# Tuning a minibinder against GXO54_01025

The target is the nucleoid-associated protein GXO54_01025 from a Chloroflexota bacterium.

Target sequence: MARRKGGLFGGLDPLALIQQLQAQLDQVQKEIAQTEVEGSAGGGAVRVVMRGDHKVVRIHIEPELLAEGDTEMLQDLLITAFNNAVAEVKRITEEKMGPIQKSLGSLGLPF

Starting binder: SDEKMKAMGRILKAAIEKNEKFRRRFEELKRRYFETDSLEEKVKILLEILKLGIEAYMEDEARNS

Predicted structure:
Amino acid sequence: MARRKGGLFGGLDPLALIQQLQAQLDQVQKEIAQTEVEGSAGGGAVRVVMRGDHKVVRIHIEPELLAEGDTEMLQDLLITAFNNAVAEVKRITEEKMGPIQKSLGSLGLPF
Amino acid sequence: SDEKMKAMGRILKAAIEKNEKFRRRFEELKRRYFETDSLEEKVKILLEILKLGIEAYMEDEARNS
């Protein structure tokens, strides 16, 4: 298909397009899974490092926060930091998927 | 270009609509597309729809040759 002169669809080769988009998707999925992001709370007193595949890599809690002994505040800050980390995963996923989505959207197929 | 992509999309959609088996598969993929909130899953489904359309087009061309 890609080697033939004239190409299908006025010069677009749909099989080559599929191969290109599939390779691009595979690469982007690998990049996302290996990307680390951070969610934080309490001005950095609690920080959560998460990969794009949602694996939690590290948690940092300032010792001064532990010394306060306020369990409820620590729990609230952890929830916030985890939720902020999840939001960052979503953001980088959408950022990296954008070009592929734009290319496929130009076809108009699901509509 | 955008115009060439849109033209290809129309041709592929027409080929899908002409054959009942491809049309049924398309409707299922379309349902899954609208059910998911995952951009990553939406992109995967769009790629599957593209593959389906090309399959339908090639089969339609073989019949008319």
């Amino acid at each position: 298909m890609a080697r033939r002169k004239g190409g299908l669809f006025g010069g677009l080769d749909p099989l080559a397009l599929i191969q290109q988009l599939q390779a691009q998707l595979d690469q982007v999925q690998k990049e996302i899974a290996q990307t680390e992001v951070e969610g934080s709370a309490g001005g950095g007193a609690v920080r959560v490092v998460m990969r794009g595949d949602h694996k939690v890599v590290r948690i940092h809690i300032e010792p001064e926060l532990l010394a306060e002994g306020d369990t409820e505040m620590l729990q609230d800050l952890l929830i916030t930091a985890f939720n902020n980390a999840v939001a960052e995963v979503k953001r980088i996923t959408e950022e990296k998927m954008g070009p592929i989505q734009k290319s496929l959207g130009s076809l108009g197929l699901p509509f | 270009s955008d115009e060439k992509m849109k033209a290809m999309g129309r041709i592929l959609k027409a080929a899908i609509e002409k054959n009942e088996k491809f049309r049924r598969r398309f409707e299922e993929l379309k349902r899954r597309y609208f059910e998911t909130d995952s951009l990553e899953e939406k992109v995967k489904i769009l790629l599957e729809i593209l593959k389906l359309g090309i399959e339908a087009y090639m089969e339609d061309e073989a019949r008319n040759s």

Every structure and outcome below is computed: a result here is a model's forecast of how binding changes, not something anyone has measured.

## Met5→Phe + Gly9→Ala

Both swaps sit on the binder's first helix. Met5 packs against the target's Leu17, Ser106 and Leu107. Gly9, one helical turn along, only grazes the target's Leu107 and Leu109.

The pair is predicted to be damaging, so the starting design remains the incumbent. Phe5 keeps Leu17 and Leu107 but loses Ser106, while Ala9 now packs on Leu107. Nearby, the binder's Lys4 loses its hydrogen bond to the backbone of Gly10, and Lys13 leaves Leu109. The extra bulk may disturb these neighbours, though the double mutant can't say which swap is responsible.

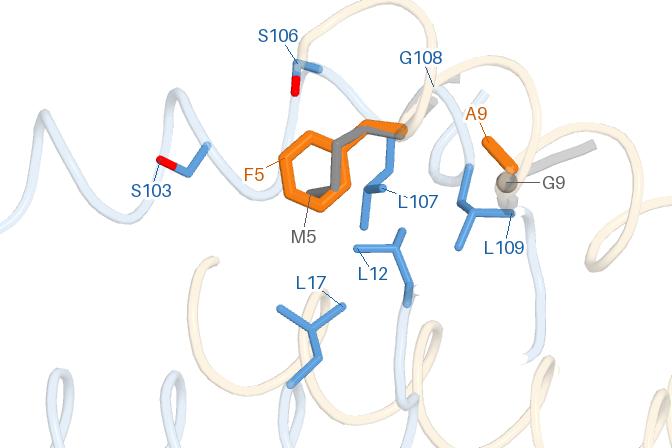
Met5→Phe and Gly9→Ala in close-up, with the old side chains gray, the new ones orange and the target's Leu12, Leu17, Ser103, Ser106, Leu107, Gly108 and Leu109 blue. Each close-up shows one of several predicted models, with close polar atoms joined by dashes; the description keeps to bonds found in a majority of the models.

## Phe26→Trp + Leu47→Thr

Phe26 is on the binder's second helix, packed against the target's Pro110. Leu47 is on the third helix and packs on the target's Gln22.

This mutant is far less likely to bind, by the model, and the incumbent stays. No reliable placement on the target comes out of the prediction, so there are no new contacts to read. Threonine is smaller and more polar than leucine, which may weaken the third helix's grip, but the tryptophan could equally be at fault.

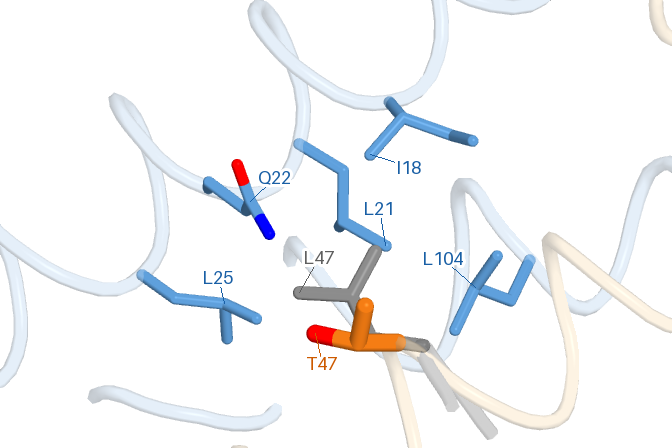
Leu47→Thr in close-up, with the target's Ile18, Leu21, Gln22, Leu25 and Leu104.

## Lys13→Pro + Ile54→Gln

Lys13, on the first helix, packs on the target's Leu109 and hydrogen-bonds to the backbone of Phe111. Ile54, on the third, packs against the target's Pro14 and Ile18.

Predicted affinity is much lower, and the incumbent is unchanged. Again the model cannot settle on a pose, so the contacts offer no explanation. Proline tends to break helices and glutamine puts a polar group where a greasy one was; either could plausibly contribute.

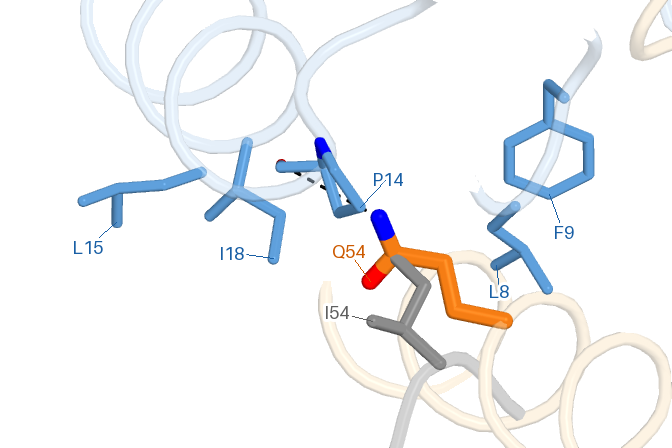
Ile54→Gln in close-up, with the target's Leu8, Phe9, Pro14, Leu15 and Ile18.

## Met5→Ala + Lys6→Leu

Met5 comes up again, still resting on the target's Leu17, Ser106 and Leu107. Its neighbour Lys6 makes only a light touch on Ser106.

The model calls this one tolerated: about level with the incumbent, which is kept. Ala5 holds on to Ser106 alone, and Leu6 lightly touches Ser106, Leu107 and Gly108. The binder's Asp2 loses its hydrogen bond to Ser106, but Lys13 gains one to the backbone of Gly108 and Glu40 now packs on Thr93. Perhaps the gains and losses roughly cancel.

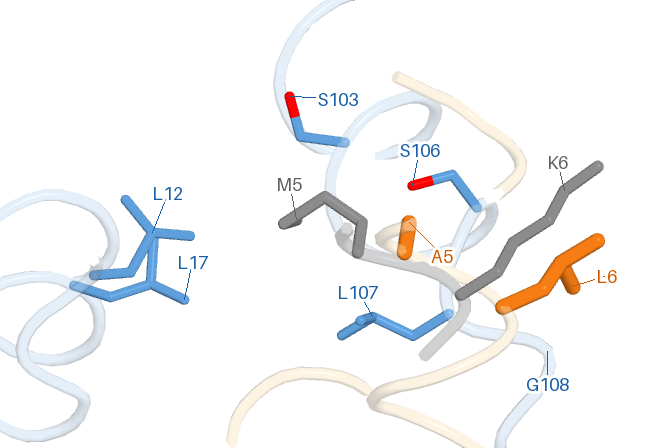
Met5→Ala and Lys6→Leu in close-up, with the target's Leu12, Leu17, Ser103, Ser106, Leu107 and Gly108.

## Ile49→Met

This is a single swap on the third helix. Ile49 packs on the target's Leu109 and Pro110, near the end of the target chain.

It is predicted to be advantageous, and Met49 is carried forward in a new incumbent. Met49 packs on the same two residues as before. Elsewhere, Lys13 gains a hydrogen bond to the backbone of Gly108 while Phe26 lets go of Pro110. Methionine's longer, flexible side chain may suit this greasy patch, but the contacts alone don't really explain the gain.

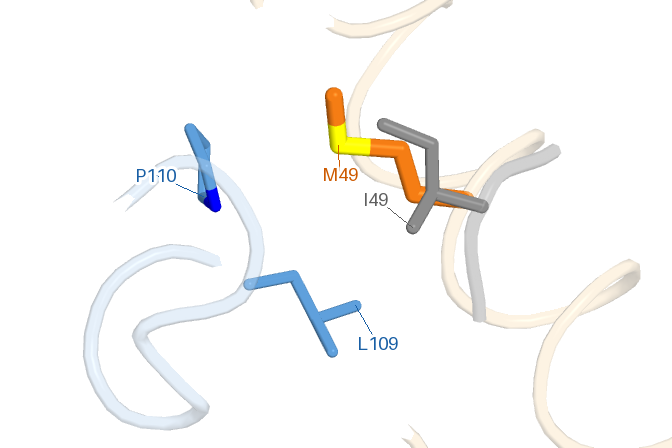
Ile49→Met in close-up, with the target's Leu109 and Pro110.

## Gly9→Ala + Lys44→Ala

Gly9→Ala returns with a different partner. Gly9 still only brushes the target's Leu107 and Leu109. Lys44, on the third helix, sits loosely beside the target's Leu25 and Gln29.

The model predicts a large loss, so the Met49 design stays. Ala9 packs on Leu107 and Ala44 keeps just a light touch on Leu25. Around them, Met8 loses Leu107, and Lys13 loses both Leu109 and its hydrogen bond to Gly108's backbone. Lys13, Ile16 and Phe26 all pack on Phe111 instead. Even one added methyl at position 9 may crowd this close approach, but Lys44→Ala shares the blame.

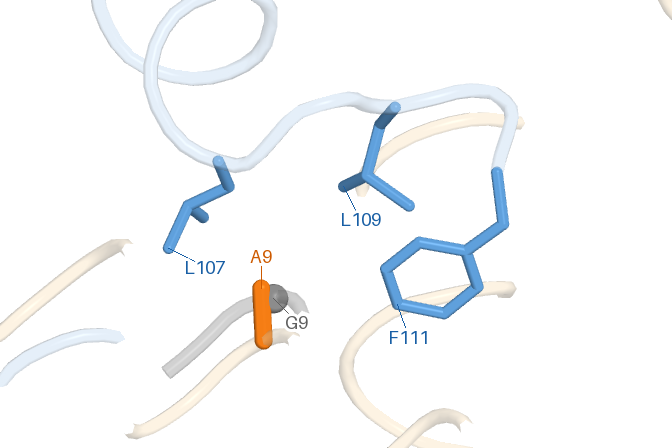
Gly9→Ala in close-up, with the target's Leu107, Leu109 and Phe111.

## Val43→Pro + Tyr57→Glu

Both residues are on the third helix. Val43 packs against the target's Met97, Ile100 and Gln101, while Tyr57 has only a faint contact with the target's Arg3.

This mutant is less likely to bind, by the model, and is not kept. The whole binder shifts. Pro43 ends up on Leu25 and Gln29, and Glu57 packs on Leu8 and Phe9. On the first helix, Met5 and Met8 both lose Leu107. A proline within a helix is a likely source of strain, though the pair leaves the cause open.

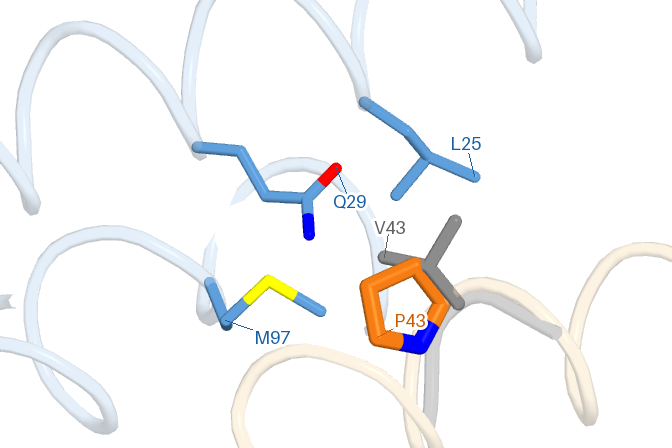
Val43→Pro in close-up, the old binder laid onto the new pose, with the target's Leu25, Gln29 and Met97.

## Glu40→Asp + Leu50→Tyr

In the incumbent, Glu40 hydrogen-bonds to the target's Gln29 and packs on Thr93 and Met97. Leu50, also on the third helix, packs on Leu17, Ile18 and Leu107.

Predicted affinity is lower, and the incumbent holds. Asp40 keeps the hydrogen bond to Gln29 but no longer packs on Thr93 or Met97, as might be expected of a shorter side chain. Tyr50 reaches Leu17, Ile18 and Leu21 and hydrogen-bonds to the backbone of Pro14, yet gives up Leu107. The pose shifts here too, and Met5 and Met8 both lose Leu107.

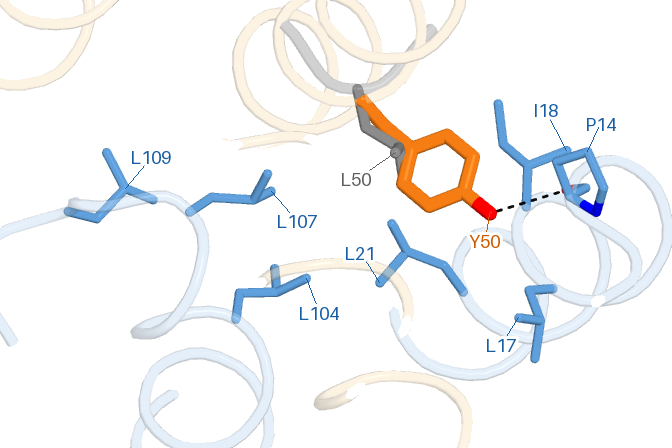
Leu50→Tyr in close-up, with the target's Pro14, Leu17, Ile18, Leu21, Leu104, Leu107 and Leu109.

## Leu39→Ile + Leu50→Phe

Position 50 gets another aromatic, this time without a hydroxyl. Leu50 still packs on the target's Leu17, Ile18 and Leu107. Leu39, at the start of the third helix's contact surface, packs on Glu94, Met97 and Gln101.

The model favors this mutant, and both swaps join Met49 in the new incumbent. Phe50 packs on Pro14, Leu17, Ile18, Leu21, Leu104 and Leu107, and Ile39 adds Thr93 to its old partners. Some contacts go: Met8 leaves Leu17, Lys30 leaves Pro110, and Lys13 loses its bond to Gly108's backbone. A larger, wholly nonpolar ring probably suits this greasy pocket, but Ile39 may share the credit.

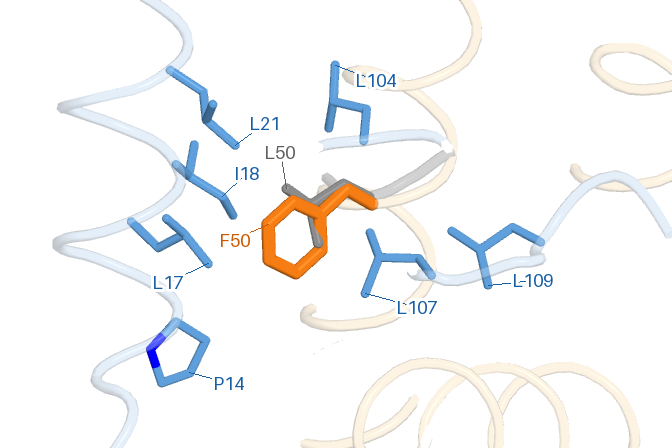
Leu50→Phe in close-up, with the target's Pro14, Leu17, Ile18, Leu21, Leu104, Leu107 and Leu109.

## Leu46→Met

Leu46, on the third helix, packs on the target's Leu104 and Pro110. This swap is made alone.

It is predicted to be tolerated, neither clearly helping nor hurting, so Leu46 stays. Met46 keeps Leu104 and trades Pro110 for Leu109. The binder's Lys13 and Phe26 move from Leu109 to Phe111, and Lys13 loses its hydrogen bond to Phe111's backbone. Leucine and methionine are both greasy and similar in size, which fits the flat result.

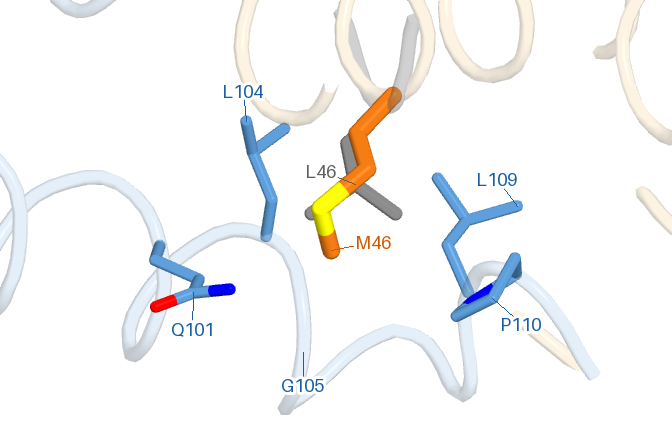
Leu46→Met in close-up, with the target's Gln101, Leu104, Gly105, Leu109 and Pro110.

## Lys6→Ala + Ala7→Arg

These are neighbours on the first helix. Lys6 lightly touches the target's Ser106 and Leu107, and Ala7 has no lasting contact with the target.

The swaps are predicted to be damaging together, and the incumbent stands. Ala6 lightly touches Ser103 and Ser106, while Arg7 actually gains packing on Leu12. So the contacts don't explain the loss, and an added contact is no guarantee of a better prediction.

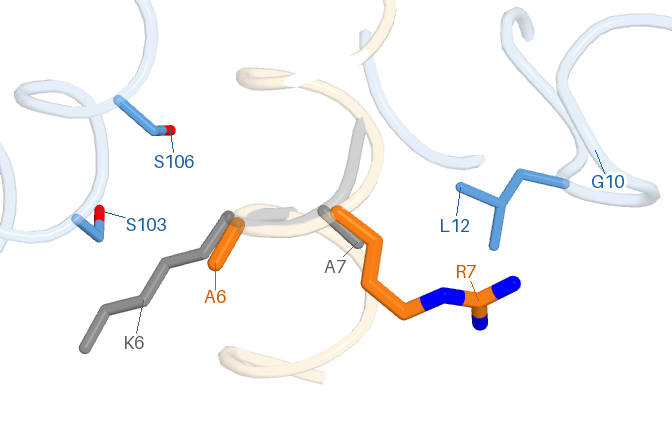
Lys6→Ala and Ala7→Arg in close-up, the old binder laid onto the new pose, with the target's Gly10, Leu12, Ser103 and Ser106.

## Lys13→Met + Phe50→Trp

Lys13 packs on the target's Leu109 and hydrogen-bonds to the backbone of Phe111. Phe50 sits among Pro14, Leu17, Ile18, Leu21, Leu104 and Leu107.

By the model, this mutant is far less likely to bind, and neither swap is kept. Met13 has no steady contact with the target. Trp50 keeps Ile18, Leu104 and Leu107 and hydrogen-bonds to Leu104's backbone, but loses Pro14, Leu17 and Leu21. Asp2 and Met5 also lose Ser106. Methionine cannot replace lysine's hydrogen bond, and tryptophan may be too large for the pocket; the two effects can't be separated.

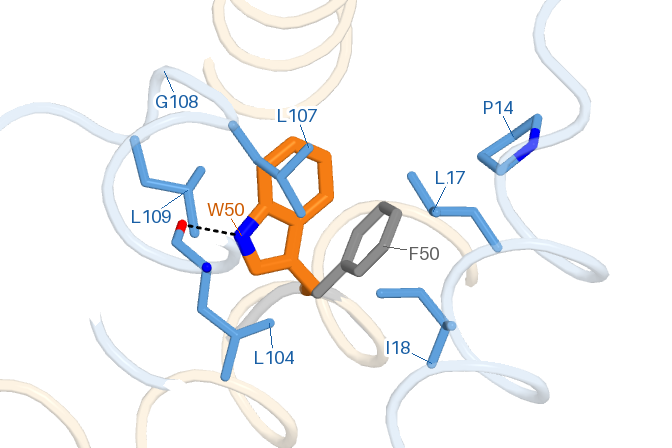
Phe50→Trp in close-up, with the target's Pro14, Leu17, Ile18, Leu104, Leu107, Gly108 and Leu109.

## Met8→Gln + Lys51→Met

Met8, on the first helix, packs on the target's Phe9, Leu12, Pro14 and Leu107. Lys51, on the third, packs on Ile18 and hydrogen-bonds to Gln22.

Predicted affinity falls a long way, leaving the incumbent in place. Gln8 packs on Leu12 and Leu17 only, and Met51 has no steady contact. Asp2 loses its bond to Ser106, and Lys4 its bond to Gly10's backbone. Met51 cannot make the lysine's hydrogen bond, which likely matters, but polar Gln8 is a suspect too.

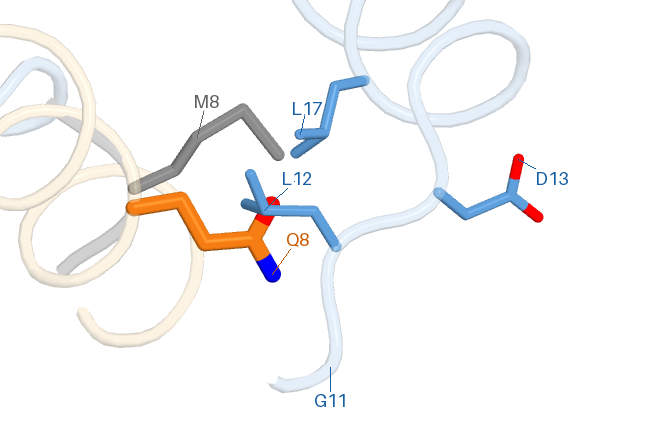
Met8→Gln in close-up, the old binder laid onto the new pose, with the target's Gly11, Leu12, Asp13 and Leu17.

## Met8→Val + Gly9→Trp

Here position 8 stays greasy but gets shorter, while Gly9, still barely touching Leu107 and Leu109, takes on the largest side chain. Met8 starts from the same four target residues: Phe9, Leu12, Pro14 and Leu107.

The combination is predicted to be damaging and is dropped. Val8 reaches only Phe9. Trp9 packs on Gly108 and Leu109, but Asp2 and Lys4 lose their hydrogen bonds to Ser106 and Gly10's backbone. Valine's shorter reach probably costs contacts, and Trp9's bulk may add to the trouble.

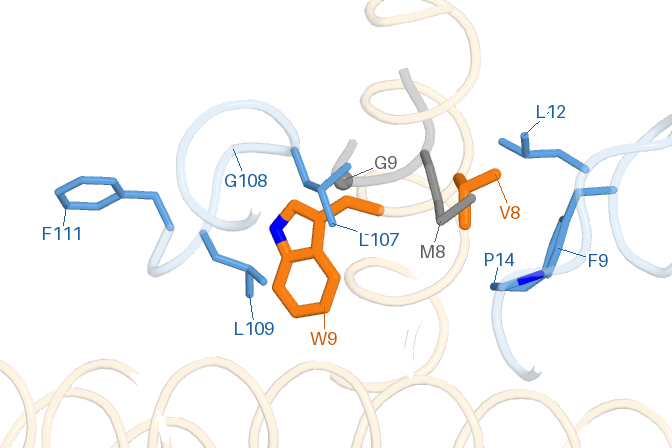
Met8→Val and Gly9→Trp in close-up, with the target's Phe9, Leu12, Pro14, Leu107, Gly108, Leu109 and Phe111.

## Met8→Glu + Leu46→Val

Met8 again leaves its place among Phe9, Leu12, Pro14 and Leu107, now for a charged residue. Leu46 packs on the target's Leu104 and Pro110.

The model predicts a large loss, and the incumbent survives. Glu8 packs on Leu8 and Phe9, and Val46 keeps only Leu104. Asp2 and Met5 both lose Ser106. A negative charge is a poor match for such greasy surroundings, a likely part of the problem, with the smaller Val46 perhaps adding to it.

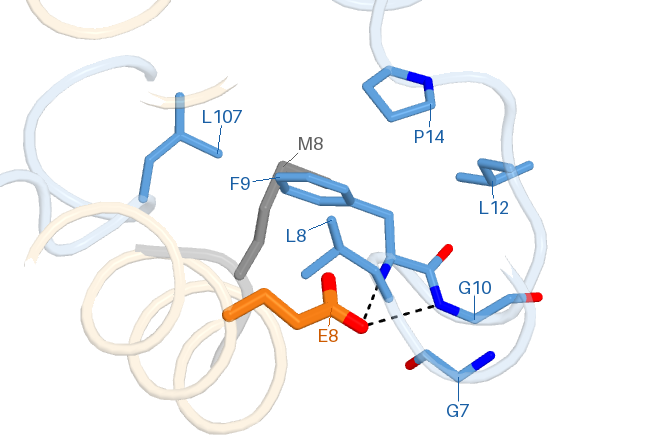
Met8→Glu in close-up, with the target's Gly7, Leu8, Phe9, Gly10, Leu12, Pro14 and Leu107.

## Met8→Gln + Ile11→Glu

Met8→Gln reappears beside a new partner. Met8 has the contacts described above, and Ile11, further along the first helix, packs on the target's Phe9.

This mutant is less likely to bind, by the model, so both original residues remain. Gln8 now packs on Leu8 and Phe9, and Glu11 barely reaches Leu8. Lys4 also loses its packing on Gly10 and Leu12, and Met5 leaves Leu17. Polar and charged groups probably serve this greasy surface less well than Met8 and Ile11 do.

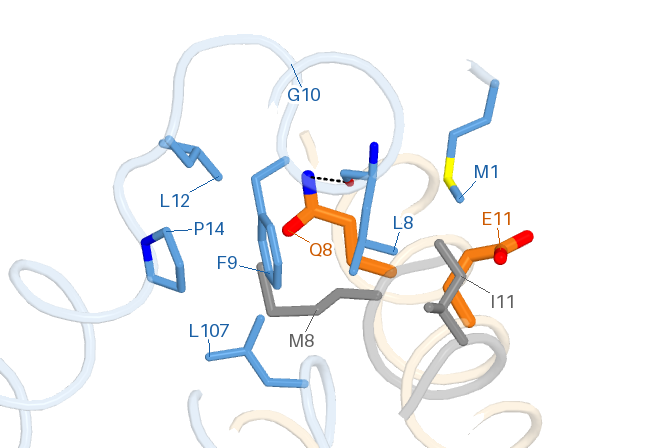
Met8→Gln and Ile11→Glu in close-up, with the target's Met1, Leu8, Phe9, Gly10, Leu12, Pro14 and Leu107.

## Glu40→Ile + Ile54→Val

Both swaps are on the third helix. Glu40 now packs on the target's Thr93 and Met97, and Ile54 on Pro14 and Ile18.

The pair is predicted to be advantageous, and both swaps are carried forward. Ile40 keeps Thr93 and Met97 and adds packing on Gln29. Val54 keeps Ile18 and exchanges Pro14 for Leu15. An uncharged, greasy side chain probably sits better against Met97, though Val54 may contribute as well.

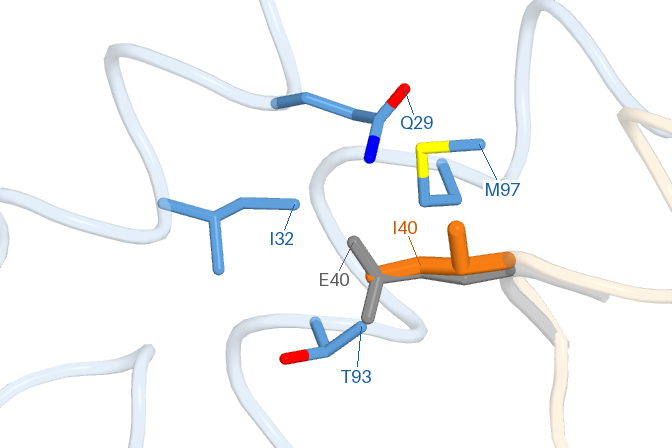
Glu40→Ile in close-up, with the target's Gln29, Ile32, Thr93 and Met97.

## The overall best

The last incumbent is the best of the series, carrying Leu39→Ile, Glu40→Ile, Ile49→Met, Leu50→Phe and Ile54→Val. Its predicted affinity is far higher than the starting design's.

Final binder: SDEKMKAMGRILKAAIEKNEKFRRRFEELKRRYFETDSIIEKVKILLEMFKLGVEAYMEDEARNS

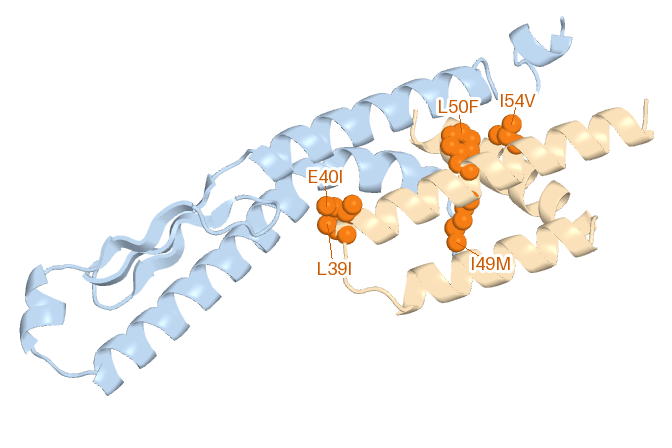
The whole final complex, target pale blue and binder pale orange, with the side chains that differ from the start as orange spheres.

## What this target wants from a binder

The predictions favor a greasy third helix. Position 50 looks central: phenylalanine fills the pocket formed by the target's Pro14, Leu17, Ile18, Leu21, Leu104 and Leu107, while the tyrosine and tryptophan versions both fare worse, each alongside another swap. Isoleucines at 39 and 40 suit the stretch around Thr93 and Met97, and valine at 54 suits Leu15 and Ile18, though all three arrived in pairs. Methionine at 49, against Leu109 and Pro110, is the one gain a single swap isolates. Position 46 accepts leucine or methionine.

On the first helix, the predictions favor keeping Met8 and Ile11 nonpolar against Phe9 and its neighbours. Every replacement tried at position 8 lands in a losing mutant, always with company. Gly9 is best left small, with the same caveat. Position 5 seems more forgiving, since alanine there is tolerated alongside Leu6.

Not everything should be greasy. Lys13 and Lys51 pair packing with hydrogen bonds, to Phe111's backbone and to Gln22, and the mutants that replace either are predicted to do much worse. Prolines within the helices, and polar or charged groups facing the greasy patches, are the things to avoid.